Target, a bacterial bifunctional hydroxymethylpyrimidine kinase/phosphomethylpyrimidine kinase (possibly one domain of it): MKKALTIAGSDTSGGAGIQADLKTMEELGVYGMTALTVIVAQDPHNAWNHEVFPIDTTLIEKQIDTVLAGIGVDAVQTGMLPTPEIIE

Starting binder, a nanobody: QVQLQESGGGSVQAGGSLRLSCVASGSIRGIVLTDWYRQAPGKQRELVAGISRTGVLFYGDFVKGRFTISRDNAKNTVYLQMDSLKPEDTAVYYCAAIQLSDTEEPTPYWGHGTQVTVSS

This is the structural model for those sequences.
């Protein structure tokens, strides 16, 4: 099974970010892993405008290194669709 | 903006060696990962090797100890030493990097690629 790391934000609505990336990877039979960069929450009391809560760079790097050193990857991507070579 | 420039490609006979270089320039602060991919005609792009900002190394399964990734931080350069080359290693090799930003989503950058040709 191919393994991919996505480096992206968390979208609480499930429509973007690591949530969308994981759903796509699952549909394609790829073992998806994440390194979380921000948390995005939508405020239903303010026209569903989103709020962004950044994650400290050291913690982002720790997530990346855990995946790379401990599990291994066949591809790395940002918060967009995985490369066709791995996810296809 | 980050620019990645690959060099060191060329033609060699099977069993030979090449050393690829990837030089990063521009606003390179925040690069957390630099890696190499390759793509042969009609095939999917595949991960060859990579190195994180903190120095963690990783390799694609097909490498089997034949390639070594390294970095010279003073030159902003990542190297791929390729030994025991096989005709199957013939491909365009691309350098890629991922940069974290304090105001935008993480941004991927790609070089233009360098051709490696291994003849039997």
């Amino acid at each position: 099974m191919k393994k991919a790391l996505t480096i992206a934000g968390s979208d609480t609505s499930g429509g973007a970010g690591i949530q969308a990336d994981l759903k796509t990877m699952e549909e394609l039979g790829v073992y998806g892993m994440t390194a979380l960069t921000v948390i995005v929450a939508q405020d239903p009391h303010n026209a569903w405008n989103h709020e962004v809560f950044p994650i400290d760079t050291t913690l982002i790097e720790k997530q990346i290194d855990t995946v790379l050193a401990g599990i291994g990857v066949d591809a790395v991507q940002t918060g967009m669709l995985p490369t066709p070579e791995i996810i296809e | 903006q980050v620019q990645l420039q690959e060099s060191g490609g060329g033609s060699v006979q099977a069993g030979g060696s090449l050393r690829l270089s990837c030089v990063a320039s521009g606003s390179i602060r925040g690069i957390v990962l630099t890696d190499w991919y390759r793509q042969a005609p009609g095939k999917q792009r595949e991960l060859v090797a990579g190195i994180s900002r903190t120095g963690v190394l990783f390799y694609g399964d097909f490498v089997k100890g034949r390639f070594t990734i390294s970095r010279d931080n003073a030159k902003n350069t990542v190297y791929l030493q390729m030994d025991s080359l096989k005709p199957e290693d013939t491909a365009v090799y691309y350098c890629a990097a991922i940069q974290l930003s304090d105001t935008e989503e993480p941004t991927p950058y790609w070089g233009h690629g360098t051709q490696v040709t291994v003849s039997s």

Both chains are numbered sequentially from their first residue, so the nanobody numbers follow no antibody scheme. The structures and the binding outcomes here are all computed, none is measured, and any of them may be mistaken.

The modelled site on the target mixes greasy and charged surface. One helix offers I60, E61, I64, D65, L68 and A69. Beside it lie strand residues I7, V38, V76 and Q77, and loop residues T37, I55, V73, D74 and T78.

In the starting model, the nanobody's CDR1 places V32 against the target's I64 and L33 against its V76. In CDR2, S52 and T54 hydrogen-bond to target D65, R53 forms a salt bridge with target E61, V56 covers target D65, L68 and A69, and F58 sits on target L68 and V73. In CDR3, I98 meets target I7, V76 and T78, L100 meets I60, and P106 meets I7, T37 and T78. The framework helps too: the side chain of Y37 hydrogen-bonds to the backbone of target V76, L47 rests on V73 and D74, and R45 pairs with E85. One awkward spot is binder D61, which lies near target D74, another negative charge.

Each variant below changes the running best, which at first is the starting design. A variant takes over that role only if it is predicted to bind better.

## Variant 1: T103→R

T103 is in CDR3. What happens when this small polar residue becomes a long, positively charged arginine?

Prediction: binding is unchanged, and the running best stays as it was. T103 has no steady contact with the target, and neither does R103. The likely reason is simply that this position points at nothing the new charge could use.

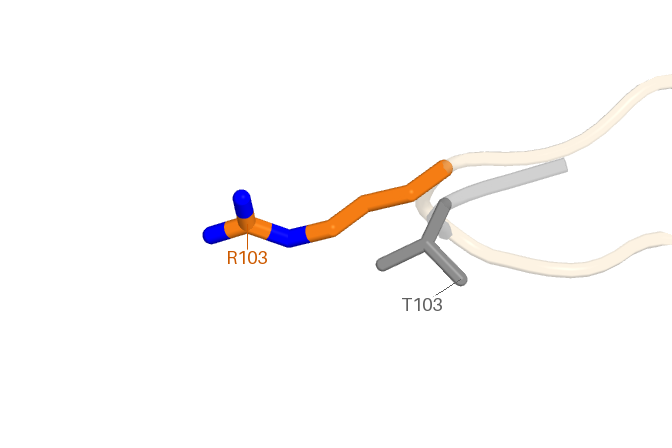
Close-up of T103→R, with the old side chain in gray and the new one in orange; the target's residues are blue in these views, but none is close enough to be drawn here. Each close-up shows one of several predicted models, with close polar atoms joined by dashes; a bond that most other predictions lack is treated as absent in the text.

## Variant 2: L100→Y

L100, also in CDR3, is purely greasy. Does a larger aromatic side chain with a hydroxyl group serve better?

Prediction: this is expected to be a weaker binder, so L100 is kept. The contacts alone would not suggest it. L100 touches target I60, while Y100 touches both T37 and I60, and the binder's P106 gains target A8. Perhaps the extra bulk costs more than these contacts return, but the model does not show where.

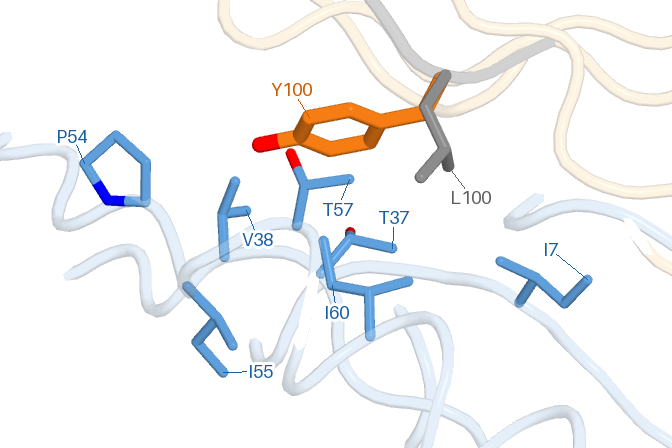
Close-up of L100→Y near target residues T37, V38, I55, T57 and I60.

## Variant 3: L100→F

What if the same leucine becomes phenylalanine, which is aromatic but lacks the hydroxyl?

Prediction: affinity decreases sharply, and the substitution is dropped. The leucine's contact with target I60 has no readable replacement, because the model cannot settle on a trustworthy placement for this variant. Size is again a plausible culprit, since both aromatic residues tried here do worse than leucine.

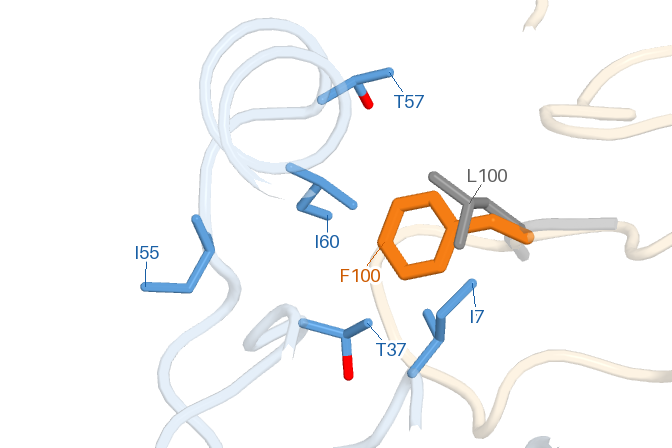
Close-up of L100→F near target residues I7, T37, I55, T57 and I60.

## Variant 4: P108→A

P108 lies towards the end of CDR3. How much depends on this proline, if a small alanine takes its place?

Prediction: binding is unchanged, and the proline stays in the running best. Both P108 and A108 make only marginal contact with target T78. With so little contact to begin with, trimming the side chain probably gives up little.

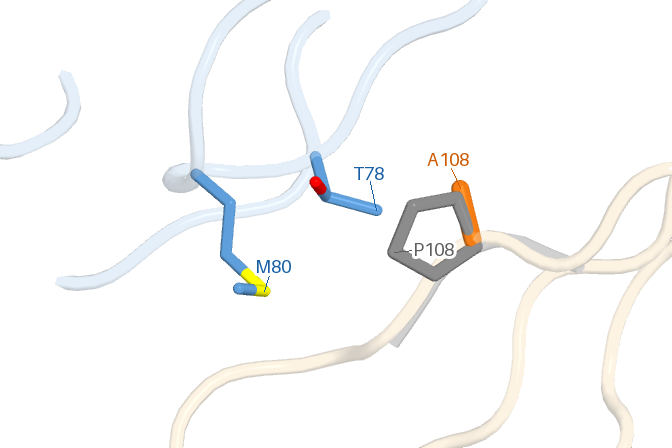
Close-up of P108→A near target residues T78 and M80.

## Variant 5: S52→W

S52 is a small polar residue in CDR2. Can the site take tryptophan, the largest side chain, in its place?

Prediction: this is expected to be a much weaker binder, and S52 is retained. The serine hydrogen-bonds to target D65. For W52 the model offers no dependable placement, so its contacts cannot be read. A side chain this large may not fit where a serine did.

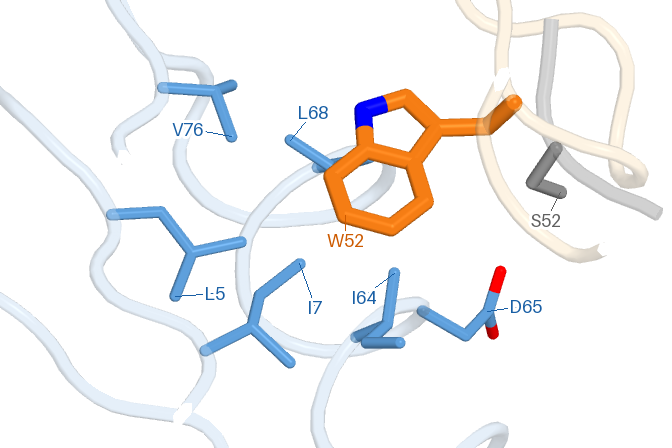
Close-up of S52→W near target residues I64, D65, L68 and V76.

## Variant 6: V32→L

V32 belongs to CDR1. Does one more carbon matter when valine becomes leucine?

Prediction: binding is improved, and L32 enters the running best. V32 reaches only target I64, whereas L32 covers both I60 and I64. The binder's L100 gives up its own contact with I60 in exchange. The longer greasy side chain probably suits this greasy patch of the helix better.

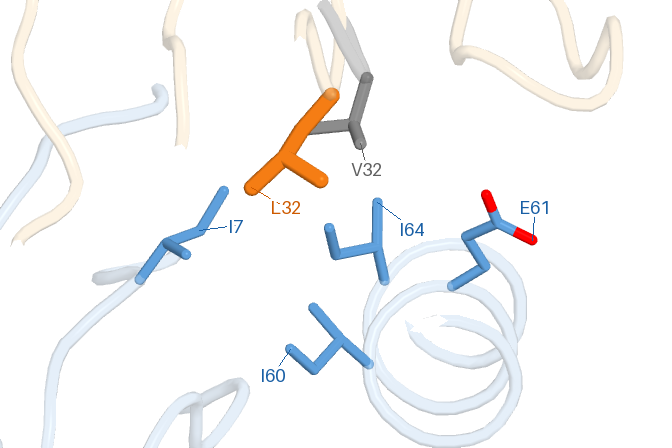
Close-up of V32→L near target residues I7, I60, E61 and I64.

## Variant 7: L32→E/I98→T

Two greasy residues become polar together: L32 in CDR1 turns into a negatively charged glutamate, and I98 in CDR3 into a small threonine. Can polar contacts stand in for greasy ones?

Prediction: affinity decreases sharply, and neither substitution is carried forward. L32 had covered target I60 and I64. E32 still touches I64 but now sits close to E61 and D65, both negative like itself. I98 had covered target I7, V76, Q77 and T78, while T98 keeps only a hydrogen bond to T78. The whole pose shifts as well, with the binder's L33 gaining I64 and L100 regaining I60. Charge repulsion and lost greasy contact may both contribute, but this variant cannot say how much each matters.

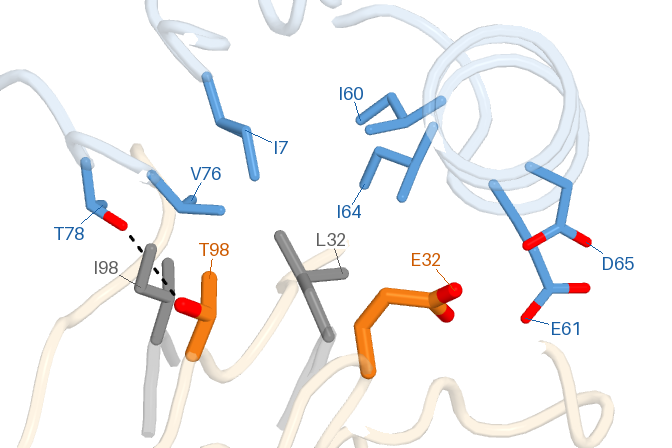
Close-up of L32→E/I98→T near target residues I7, I60, E61, I64, D65, V76 and T78.

## Variant 8: S52→T/F58→W

Both substitutions fall in CDR2 and both add bulk: serine to threonine, and phenylalanine to tryptophan. Does a fuller loop grip better?

Prediction: binding is reduced, and the running best does not change. T52 keeps the hydrogen bond to target D65. W58 keeps only L68, where F58 had touched L68, V73 and V76. Elsewhere the binder's L32 loses I60 and I98 loses V76. The larger ring may fit less well than phenylalanine, although the pairing leaves the blame undivided.

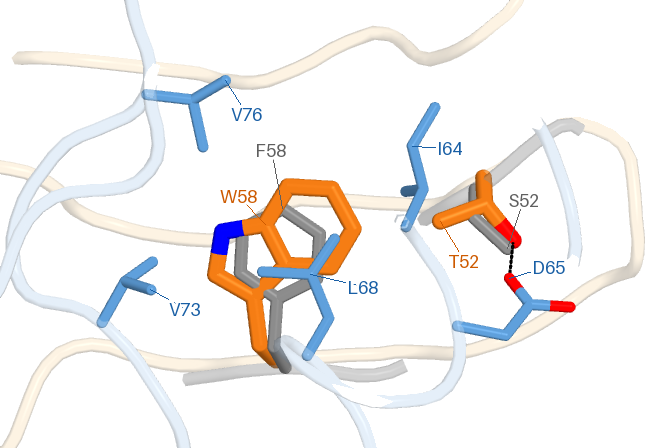
Close-up of S52→T/F58→W near target residues I64, D65, L68, V73 and V76.

## Variant 9: P108→Q

Back to P108, this time replaced by glutamine, which is longer and can hydrogen-bond. Does that change the answer at this position?

Prediction: this is expected to be a stronger binder, and Q108 joins the running best. In the current model P108 rests on target T78. Q108 trades that for a hydrogen bond from its side chain to the backbone of target V76. A polar side chain with enough reach probably finds a partner here that proline and alanine cannot use.

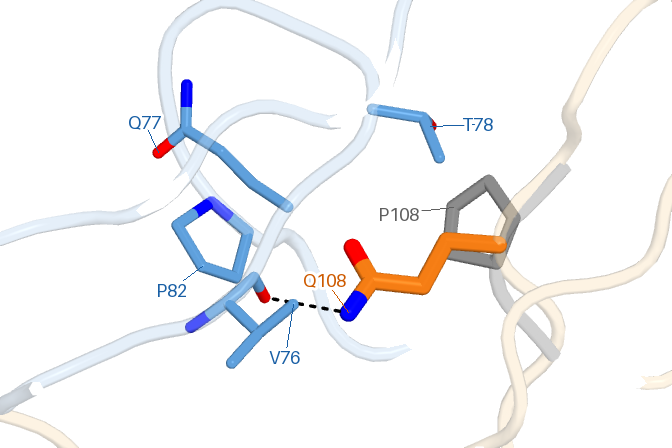
Close-up of P108→Q near target residues V76, Q77, T78 and P82.

## Variant 10: S52→I/E104→V

S52 in CDR2 and E104 in CDR3 both give way to greasy, branched side chains. Does the site reward the added grease?

Prediction: affinity decreases, and both original residues stay. I52 covers target I64 and L68 but gives up serine's hydrogen bond to D65, and the binder's T54 loses its own bond to D65 too. E104 had rested on target V38 and P54, whereas V104 makes only glancing contact with the target. L32 also loses I60 and L33 loses V76, while Y37 gains A75. Leaving D65 without its polar partners is a plausible cost, but the two substitutions are not separated.

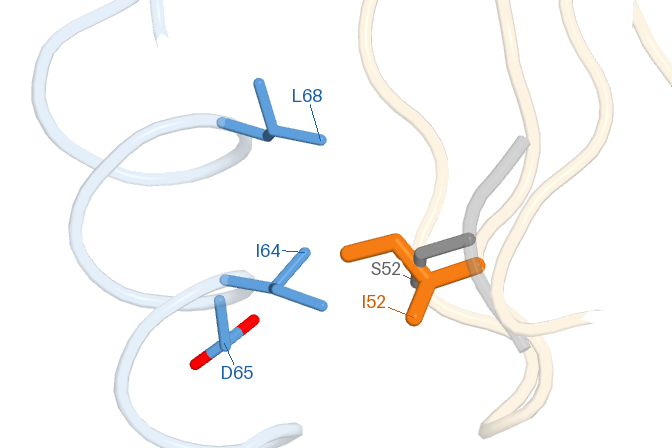
Close-up of the S52→I part of this variant, near target residues I64, D65 and L68.

## Variant 11: L32→Y

L32 in CDR1 is now tested as tyrosine. Would a large ring with a hydroxyl group do more here than a leucine?

Prediction: binding is reduced, and L32 remains. Y32 does gain a hydrogen bond to target D65 and touches E61, I64 and D65, but it loses I60. The pose shifts: the binder's L33 picks up I64 and L68 and L100 picks up T57, while T54 loses E61, F58 loses V76 and I98 loses Q77. The larger side chain seems to push the surrounding contacts out of a better arrangement.

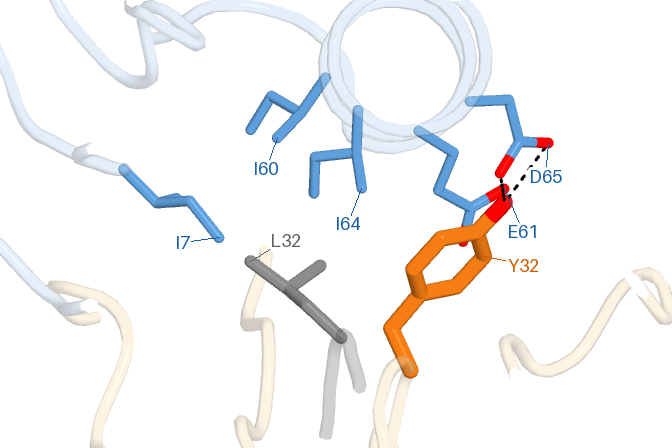
Close-up of L32→Y near target residues I7, I60, E61, I64 and D65.

## Variant 12: R53→K

R53 in CDR2 is positively charged, and so is lysine. Are the two interchangeable?

Prediction: binding is unchanged, and the arginine is kept. R53 forms a salt bridge with target E61. K53 still lies against E61, though the model no longer counts a salt bridge. Keeping a positive charge beside this glutamate may be enough.

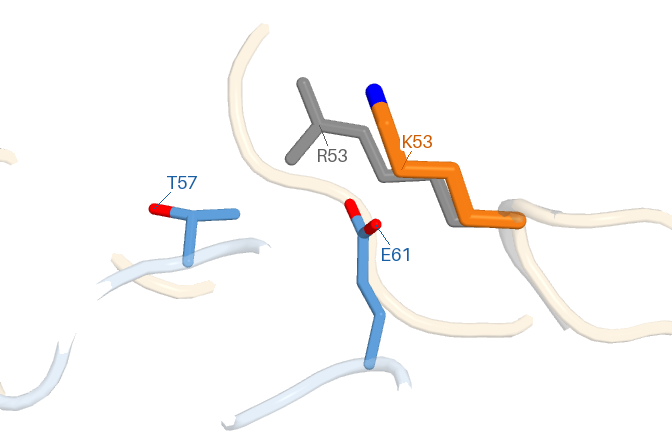
Close-up of R53→K near target residues T57 and E61.

## Variant 13: T54→Y

T54, next along CDR2, is small and polar. What does a tyrosine do in its place?

Prediction: this is expected to be a much weaker binder, and T54 stays. The threonine touches target E61 and hydrogen-bonds to D65, but Y54 keeps only the contact with E61. Nearby, the binder's V56 loses L68 and F58 loses V73, while Y37 gains A75. The tyrosine is probably too bulky for the loop to keep its close fit.

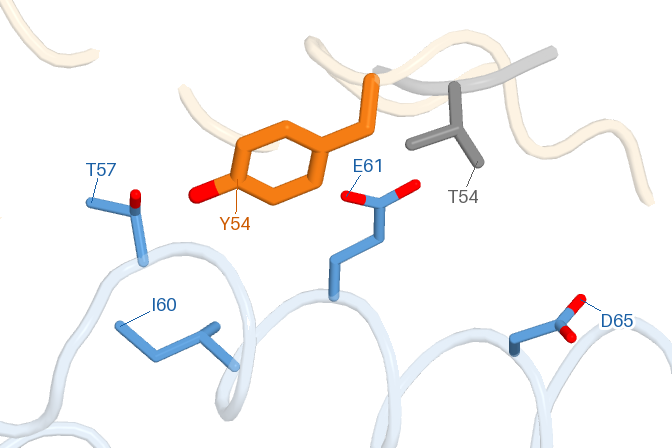
Close-up of T54→Y near target residues T57, I60, E61 and D65.

## Variant 14: D35→N

D35 is in CDR1. Asparagine has nearly the same shape without the negative charge, so does the charge matter?

Prediction: affinity decreases, and D35 is retained. Both residues make only slight contact with target V76. The binder's F58 loses V76 and I98 loses Q77, but these small changes do not really explain the result, and the cause stays open.

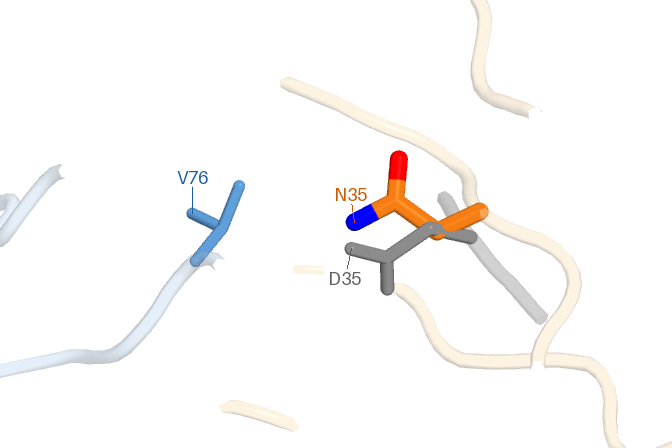
Close-up of D35→N near target residue V76.

## Variant 15: S52→D/L100→A

In CDR2 serine becomes a negatively charged aspartate, and in CDR3 leucine shrinks to alanine. How does the interface respond to both at once?

Prediction: binding is reduced, and neither substitution is kept. S52's hydrogen bond to target D65 disappears. D52 touches I64 and L68 but brings a second negative charge up to D65. L100 had been resting on target T37, and A100 has no steady contact. Two gains do not rescue the variant: the binder's T54 touches D65, and the side chain of E105 hydrogen-bonds to the backbone of target G9. Repulsion at D65 and the lost leucine contact are both plausible causes, and they cannot be told apart.

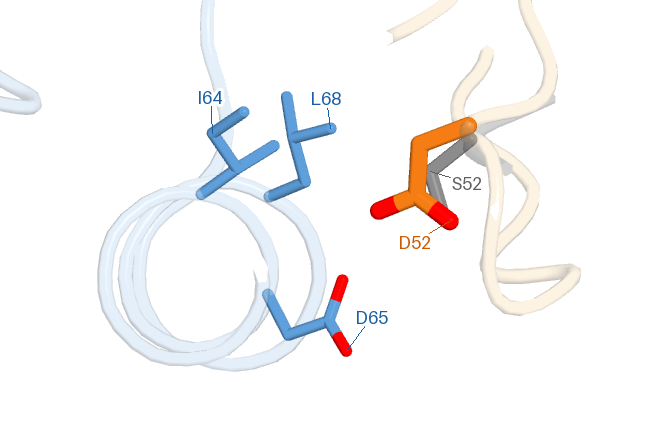
Close-up of the S52→D part of this variant, near target residues I64, D65 and L68.

## Variant 16: L32→E

Glutamate returns at position 32 in CDR1, this time alone. What does it do without a change at I98?

Prediction: this is expected to be a weaker binder, and L32 stays. E32 touches target E61 and I64 but loses I60, and its negative charge lies close to that of E61. The binder's L100 swaps T37 for I60. Like charges near each other offer a reasonable explanation, and here the effect belongs to this substitution alone.

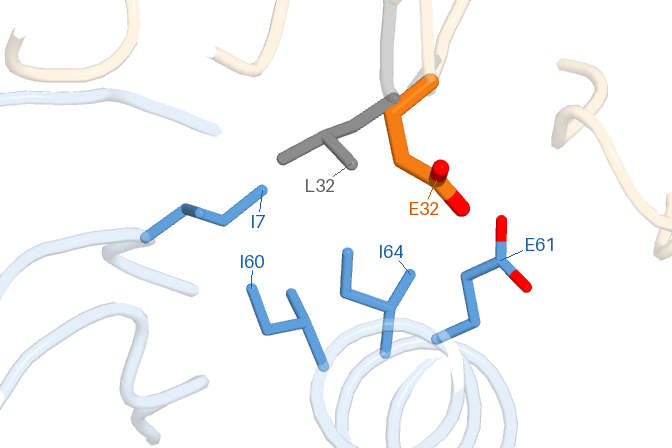
Close-up of L32→E near target residues I7, I60, E61 and I64.

## Variant 17: L33→V/E104→N

L33 in CDR1 is trimmed to valine, while E104 in CDR3 loses its charge and becomes asparagine. Does the pair help or hurt?

Prediction: binding is improved, and both substitutions enter the running best. V33 keeps the contact with target V76. E104 had touched V38 and P54. N104 touches both of these and T37, its side chain hydrogen-bonds to the backbone of target T37 and I55, and its own backbone hydrogen-bonds to T37. The binder's I98 loses T78 and P106 loses T37. The new polar contacts of N104 are the likelier source of the gain, but the two substitutions were never tested apart.

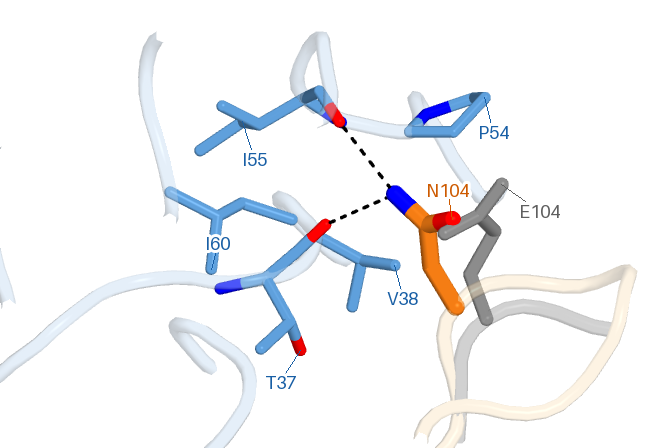
Close-up of the E104→N part of this variant, near target residues T37, V38, P54, I55 and I60.

## The final design

The last running best is the best design overall: QVQLQESGGGSVQAGGSLRLSCVASGSIRGILVTDWYRQAPGKQRELVAGISRTGVLFYGDFVKGRFTISRDNAKNTVYLQMDSLKPEDTAVYYCAAIQLSDTNEPTQYWGHGTQVTVSS

It carries V32→L, L33→V, E104→N and P108→Q, and its predicted affinity is far higher than that of the starting design.

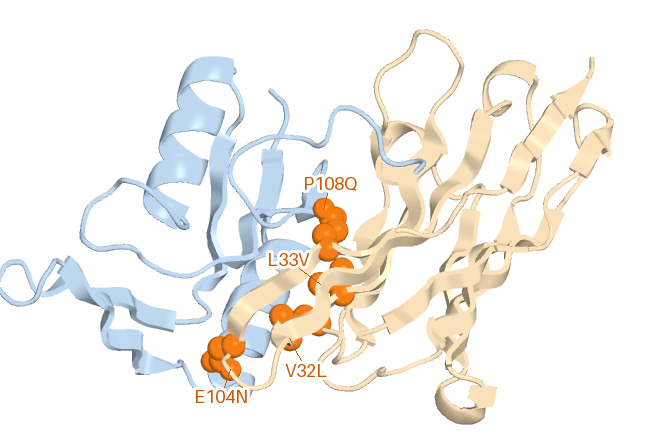
The whole final complex, with the target in pale blue, the binder in pale orange, and the side chains that differ from the start shown as orange spheres.

## What this target wants from a binder

The predictions favor a greasy core with polar contacts around it. At position 32, they favor leucine, which covers target I60 and I64. Valine reaches less, tyrosine disturbs the pose, and glutamate brings a negative charge towards E61. Position 33 works as leucine or valine against V76, though valine was tried only alongside N104.

CDR2 should stay compact and polar where it meets the acidic residues. Serine at 52 and threonine at 54 both hydrogen-bond to target D65. Tryptophan at 52 and tyrosine at 54 are each predicted to be very costly. Isoleucine, aspartate and threonine at 52 also accompany losses, but always with a second substitution. Position 53 calls for a positive charge facing E61, and arginine and lysine score alike. Phenylalanine at 58 covers L68, V73 and V76, and the one variant with tryptophan there is weaker.

In CDR3, leucine at 100 is predicted to beat both tyrosine and phenylalanine, and alanine fares poorly in a paired test. Isoleucine at 98 covers I7, V76 and Q77, and its only replacement, threonine, was part of a poor pair. Two positions seem to want side chains that hydrogen-bond to the target's backbone: glutamine at 108, which gains on its own, and asparagine at 104, whose credit is shared with V33. Position 103 appears free to vary, while D35 is best left alone, for reasons the contacts do not reveal.

The things to avoid are extra negative charge near E61 and D65, and large aromatic residues at positions 32, 52, 54 and 100.